Biochemist: We have a nanobody and its target, a nonstructural protein. How does the starting design sit?

Target sequence: MKLNVYVIRDQRTCFMTPTFDYNDQSAIRNFEHAVLQKESLFNSHAEDYSIYRIGEYDNQTGIISPEVSPVLILDGKDFGSFKEVH

Starting nanobody: QVQLVESGGGLVQAGGSLRLSCAASGFTDQVWRMEWYRQAPGKEREGVARIFLYGHGTRYADSVKGRFTISRDNAKNTVYLQMNSLKPEDTAVYYCNVNVKIGPDVKEDYWGQGTQVTVSA

In silico complex, binder last:
Amino acid sequence: MKLNVYVIRDQRTCFMTPTFDYNDQSAIRNFEHAVLQKESLFNSHAEDYSIYRIGEYDNQTGIISPEVSPVLILDGKDFGSFKEVH
Amino acid sequence: QVQLVESGGGLVQAGGSLRLSCAASGFTDQVWRMEWYRQAPGKEREGVARIFLYGHGTRYADSVKGRFTISRDNAKNTVYLQMNSLKPEDTAVYYCNVNVKIGPDVKEDYWGQGTQVTVSA
């Protein structure tokens, strides 16, 4: 089975510990759920975080195949205030 | 060619309801989120509601919470705004806004032409 490898980036520091998920939509859904939790670190600072896909993991072979570069999947700024329009 | 078509505006009495629609077509890139904005005469355009493409996340301006509901039909690329318990202060031109990711760090906004909502006392 192949899983995708995801990282959350704090835009002011670095990428956090990688996690696995079946696809981008599942990873996005899990992050959106975490943002809605009142006690979550992500809830109070959602706009500082983004989710990237960085590769694949095959649990049959143990092989990790990286993306050429991290692929932005969700920008935490999308949970922020509405944009100011003049 | 990208197009946003808003509909559902009109004249309604206070306490009434309207449902706005925004149909998006012609997008070749990933649509990231969809929003409704409104602009009353003499005022700045303000955000009303936001919905994300890949999930159930929604956000509302405080002035409309509990009265307005944003929803999406992904099969039709259409976003709806159900407006209940309308007040005269809800009178405005309502705009659909779509944010599209066109590159790794490049995002682009598209706006509809707007639909008039008028709420009479």

Structural biologist: It has no reliable placement on the target. Every structure and outcome we discuss is a computed prediction rather than a measurement. Residues are numbered sequentially, without an antibody scheme, and each variant is made from the incumbent, the best design so far.

Biochemist: V48P+Y54N: good idea or bad idea for binding?

Structural biologist: Bad idea; predicted binding drops, so we keep the start. Neither design docks convincingly, leaving no contacts to compare. Proline may distort the framework strand, but its effect can't be separated from the CDR2 mutation at 54.

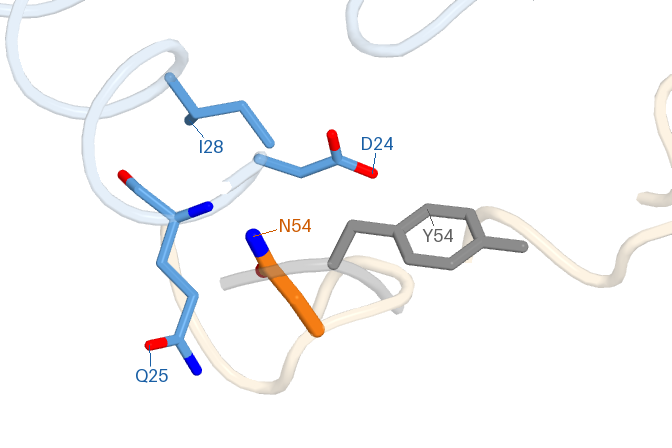
Y54N near target D24, Q25 and I28, with the old side chain gray, the new one orange and target residues blue. The close-ups each come from a single predicted structure, whose polar contacts are dashed; some don't hold up in repeat predictions, and the text doesn't count them.

Biochemist: What happens to affinity with A49P+G55N?

Structural biologist: Computed affinity falls, and the start stays. Proline removes a backbone hydrogen-bond donor from the framework, while CDR2 gives up a flexible glycine. Either might hurt, but again there is no trustworthy interface to inspect.

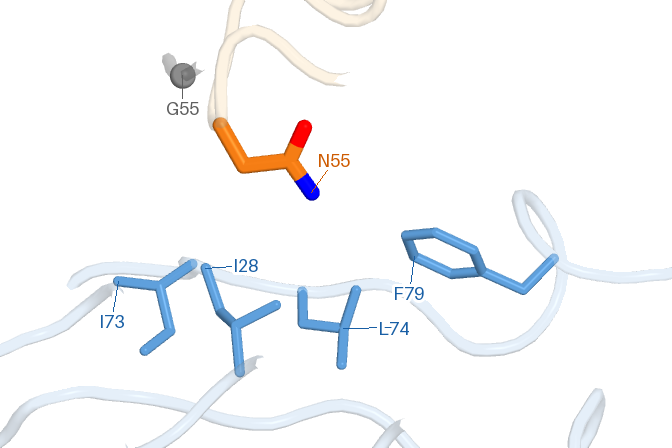
G55N with target I28, I73, L74 and F79.

Biochemist: After F52T, how well does the nanobody bind?

Structural biologist: Probably better than before, making this the incumbent. A credible pose appears, with T52 in CDR2 resting against target D78. A small, polar side chain plausibly suits that acidic neighbor better than a phenyl ring does.

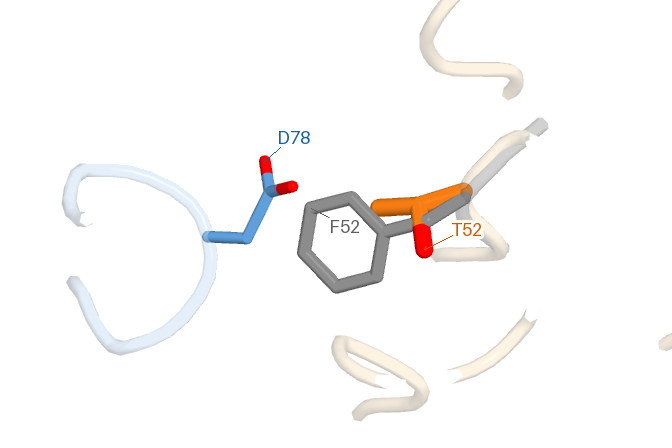
F52T beside target D78.

Biochemist: Is V48I+Y54G tolerated without loss of affinity?

Structural biologist: Yes, predicted affinity even improves, and both carry forward. Framework residue 48 just grazes target F82 either way. Y54 lay against target I28 and I73, whereas G54 hydrogen-bonds through its backbone to target E32.

The pose shifts. Binder R33 meets target D78, and binder R50 trades a bond to target S81's backbone for one to F79's, although binder W32 and E35 lose contacts. Removing the ring may let CDR2 settle differently, but neither mutation is tested alone.

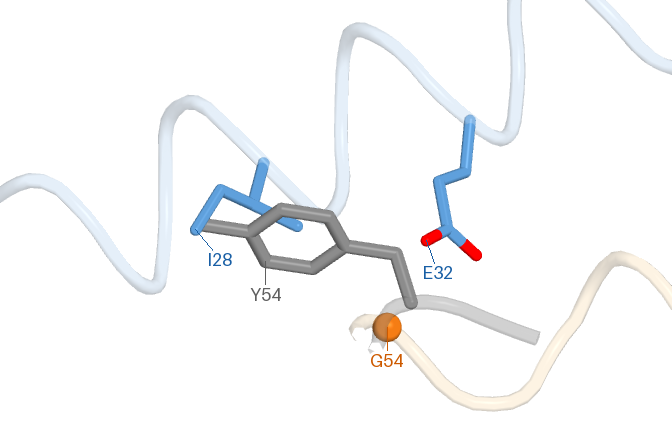
Y54G with target I28 and E32.

Biochemist: Would L53F+D109H outcompete the incumbent?

Structural biologist: No, it is expected to lose badly, and its placement becomes uncertain. L53 in CDR2 fits against target I28 and L74, where phenylalanine may be too bulky. D109 in CDR3 forms a salt bridge with target K83 that histidine cannot reproduce.

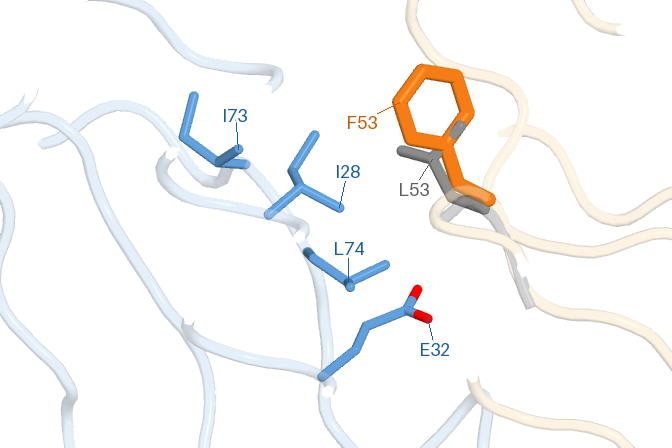
L53F with target I28, E32, I73 and L74.

Biochemist: Is G54L+D105E a good move or a bad one?

Structural biologist: A bad one; modelled binding drops, and the pair is discarded. With no clear pose, I can only suggest that leucine crowds the place where G54's backbone meets target E32. D105 in CDR3 only skims target Y52 and L72, though lengthening it could matter too.

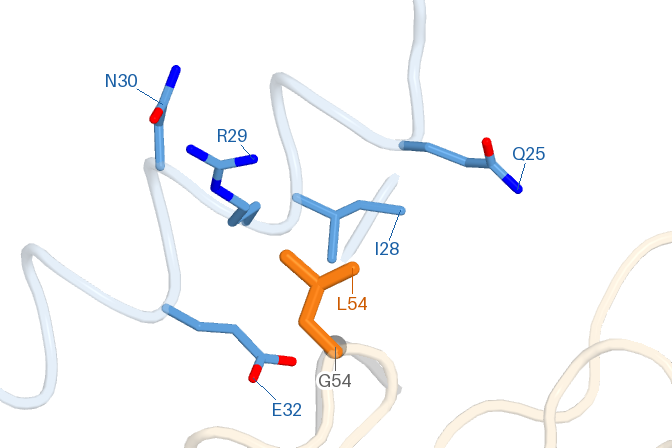
G54L with target Q25, I28, R29, N30 and E32.

Biochemist: What does A49M+K101V do to affinity?

Structural biologist: Predicted affinity falls steeply, with no dependable docking, so the incumbent stays. Framework A49 hardly reaches target F82, and methionine might strain the nanobody's own packing. K101 in CDR3 hydrogen-bonds to the backbone of target L72, which valine's side chain cannot do.

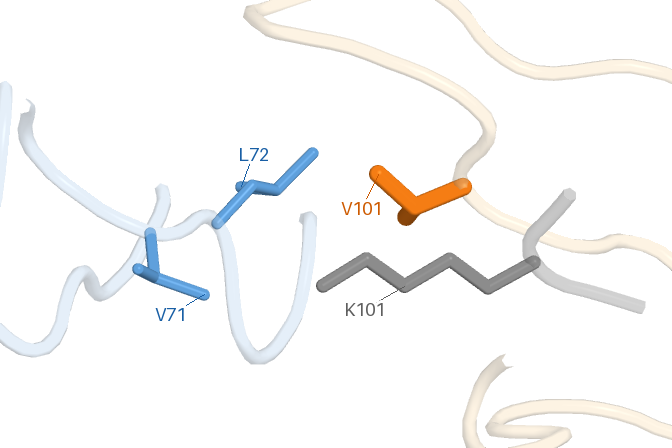
K101V with target V71 and L72.

Biochemist: How well does it bind after T52W?

Structural biologist: Probably less well, so threonine stays. T52 hydrogen-bonds to target E32 and touches F79. Tryptophan keeps contact with target F79 but bonds to D78 instead, and binder R50 loses its hold on target F79. The large ring seems to win its contacts at a neighbor's expense.

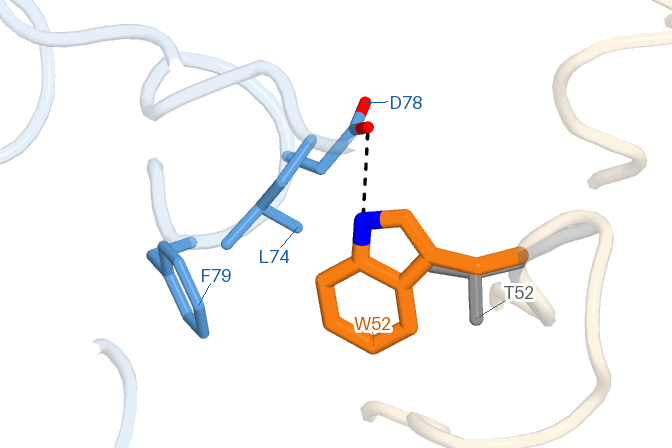
T52W with target L74, D78 and F79.

Biochemist: Can the binder take N99D+K107R without losing affinity?

Structural biologist: Yes, and computed affinity rises, so both CDR3 mutations are kept. N99 only brushed target D78; D99 forms a salt bridge with target K83, despite sitting near D78's like charge. R107 preserves lysine's bridge to target D78, adds one to D75 and leans on K77, perhaps helped by its broader charged group.

Binder W32 and R33 gain hydrogen bonds, while binder Y37, R59 and D109 lose polar contacts. The credit belongs to the pair.

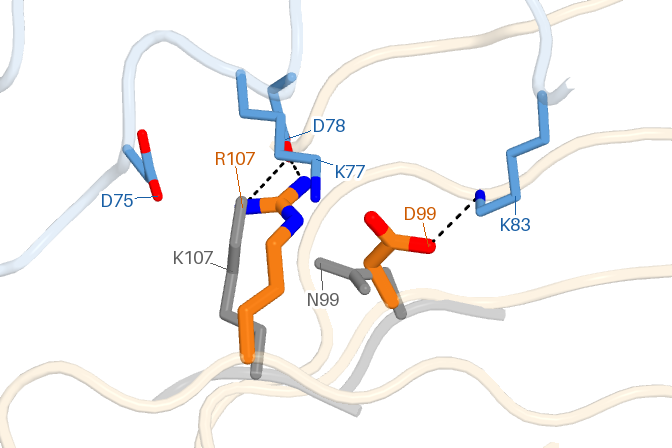
K107R and N99D with target D75, K77, D78 and K83.

Biochemist: Would G47M+R50V beat the incumbent to the target?

Structural biologist: No, it would plausibly lose by a wide margin, and it finds no settled pose. R50 in CDR2 hydrogen-bonds to the target backbone at D78, F79 and G80 and lies against F79 and F82. Valine has neither the reach nor the donors. Methionine also adds framework bulk where G47 grazes target F82.

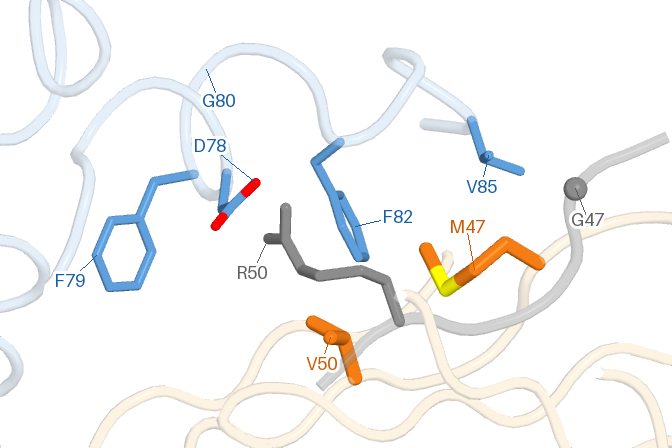
R50V and G47M with target D78, F79, G80, F82 and V85.

Biochemist: G47F+G54I: good idea or bad?

Structural biologist: Bad; predicted binding drops sharply, and neither is kept. Large hydrophobic side chains replace glycines beside target F82 and E32. Crowding or lost backbone freedom could be responsible, but the complex is too uncertain to say.

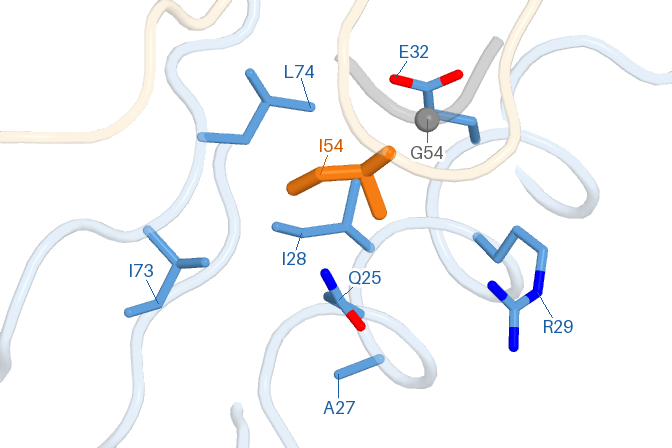
G54I with target Q25, A27, I28, R29, E32, I73 and L74.

Biochemist: What happens to affinity when T52L is introduced?

Structural biologist: Modelled affinity falls a long way, so T52 remains. Leucine still touches target D78 but loses the E32 hydrogen bond and the F79 packing, while binder W32 loses its bond to target I73's backbone. With phenylalanine and tryptophan also trailing threonine, I infer that this position favors something small that can hydrogen-bond.

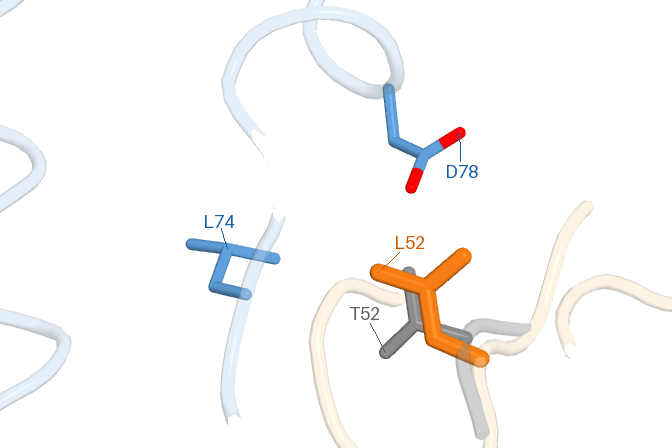
T52L with target L74 and D78.

Biochemist: After Q30W, how well does it bind?

Structural biologist: Probably better, and it becomes the incumbent. Q30 in CDR1 has no consistent partner, whereas tryptophan reaches target I73, plausibly covering hydrophobic surface. Binder W32 gives up packing on target I73 and D75, but binder R59 regains its bond to target G80, and binder D109 its bridge to target K83.

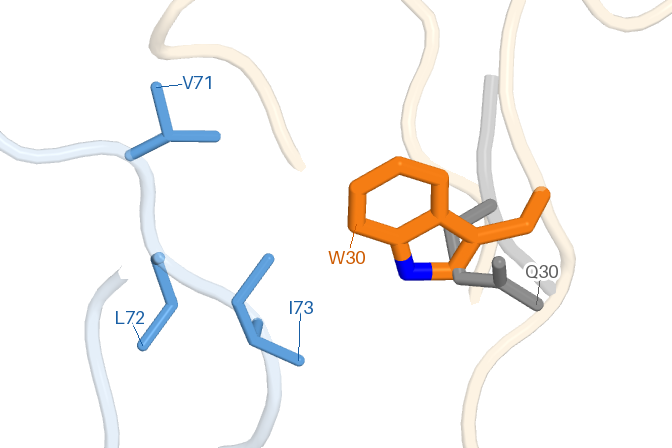
Q30W with target V71, L72 and I73.

Biochemist: Is D29Y+D109W tolerated?

Structural biologist: Yes, predicted affinity even improves, and both are adopted. Position 29 in CDR1 makes no lasting contact before or after. W109 replaces the salt bridge to target K83 with packing against it. An aromatic face suits lysine's long, positively charged side chain, and binder D99 already supplies a countercharge. That could explain the gain, though Y29 may contribute indirectly.

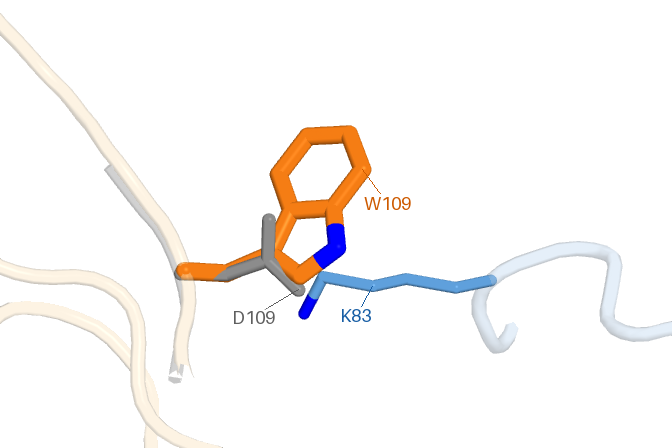
D109W beside target K83.

Biochemist: Would G55S+R107I outcompete the incumbent?

Structural biologist: No, it is predicted to fall far behind, with no well-defined placement. Isoleucine cannot maintain R107's salt bridge to target D78. G55 scarcely touches target E32, but serine could also alter the CDR2 turn.

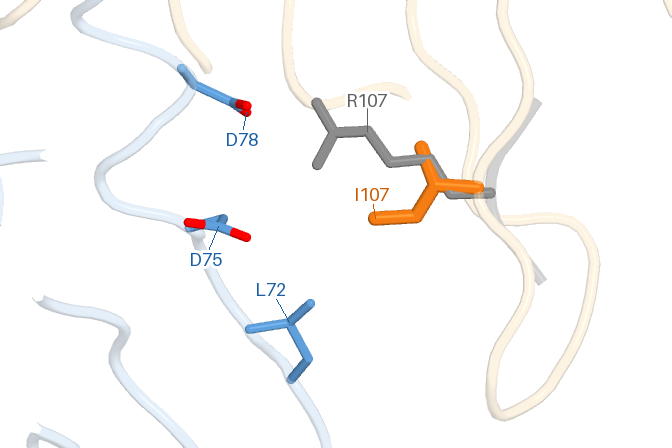
R107I with target L72, D75 and D78.

Biochemist: Is I48E good or bad for binding?

Structural biologist: Neither, really. Computed binding holds steady, and the incumbent keeps I48. Both side chains make only glancing contact with target F82, which may be why so different a chemistry matters so little.

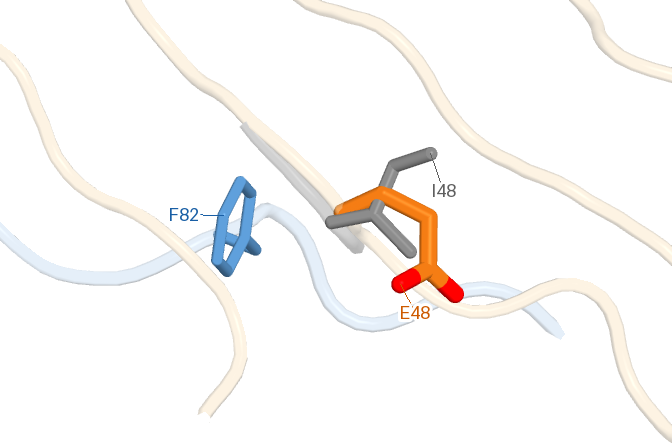
I48E beside target F82.

Biochemist: How does affinity respond to G47L+N97Y?

Structural biologist: It is predicted to fall heavily, and the pair is dropped. N97 in CDR3 hydrogen-bonds to target K83 and nestles against it, where tyrosine may not fit. Leucine also enlarges position 47, and without a believable pose the cause stays open.

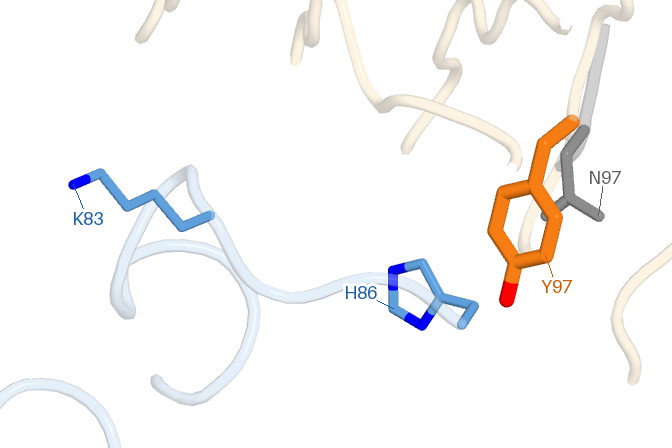
N97Y with target K83 and H86.

Biochemist: After G47V+G54N, how well does it bind?

Structural biologist: Probably far less well, so the incumbent stands. The docking becomes unreliable. Valine adds branching near target F82, while asparagine may disturb G54's backbone bond to target E32. Either could account for the loss.

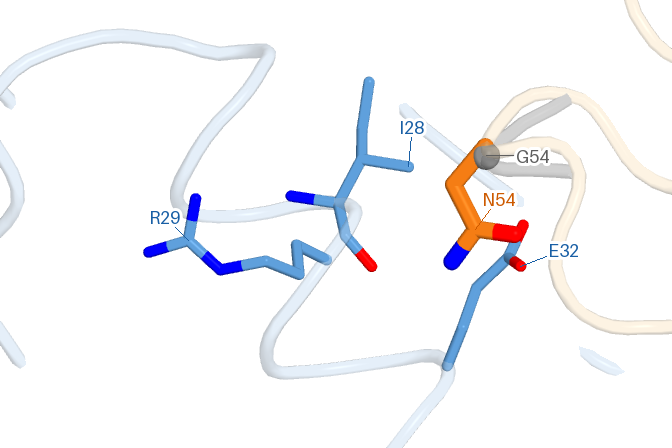
G54N with target I28, R29 and E32.

Biochemist: Which design comes out best overall?

Structural biologist: The one carrying D29Y+Q30W+V48I+F52T+Y54G+N99D+K107R+D109W. It is predicted to bind far better than the start, with a confidently modelled interface.

Final sequence: QVQLVESGGGLVQAGGSLRLSCAASGFTYWVWRMEWYRQAPGKEREGIARITLGGHGTRYADSVKGRFTISRDNAKNTVYLQMNSLKPEDTAVYYCNVDVKIGPDVREWYWGQGTQVTVSA

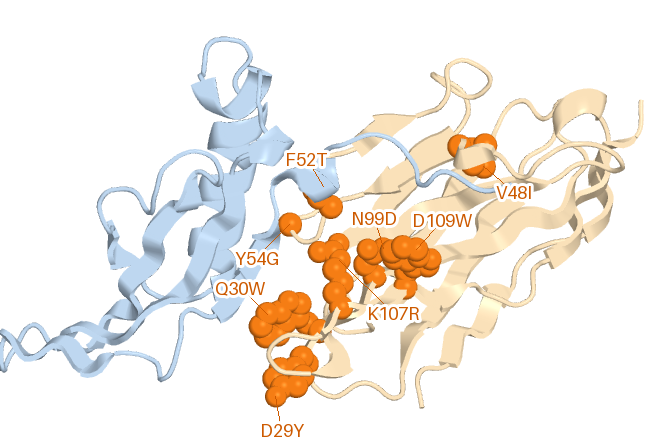
The final complex, with the target pale blue, the binder pale orange and side chains that differ from the start as orange spheres.

Biochemist: So what does this target want from a binder?

Structural biologist: The predictions favor a CDR2 with a long hydrogen-bond donor, R50, against the target backbone from D78 to G80. Small T52, the backbone of G54 and polar H56 all bond to target E32, while aliphatic L53 covers target I28.

They also favor partners for the target's charges. Target D78 pairs with binder R107, and target K83 is surrounded by the binder's acidic E35 and D99, polar N97 and aromatic W109. Other aromatics cover hydrophobic patches: binder W30 and W32 meet target I73 and L72, and framework Y37 and W111 meet target V85.

They argue against bulky hydrophobic residues at binder position 52. More tentatively, since the evidence comes from paired mutations, they disfavor prolines at 48 and 49, replacing the glycines at 47, 54 and 55, enlarging L53 or N97, and exchanging R50, K101 or R107 for hydrophobic side chains.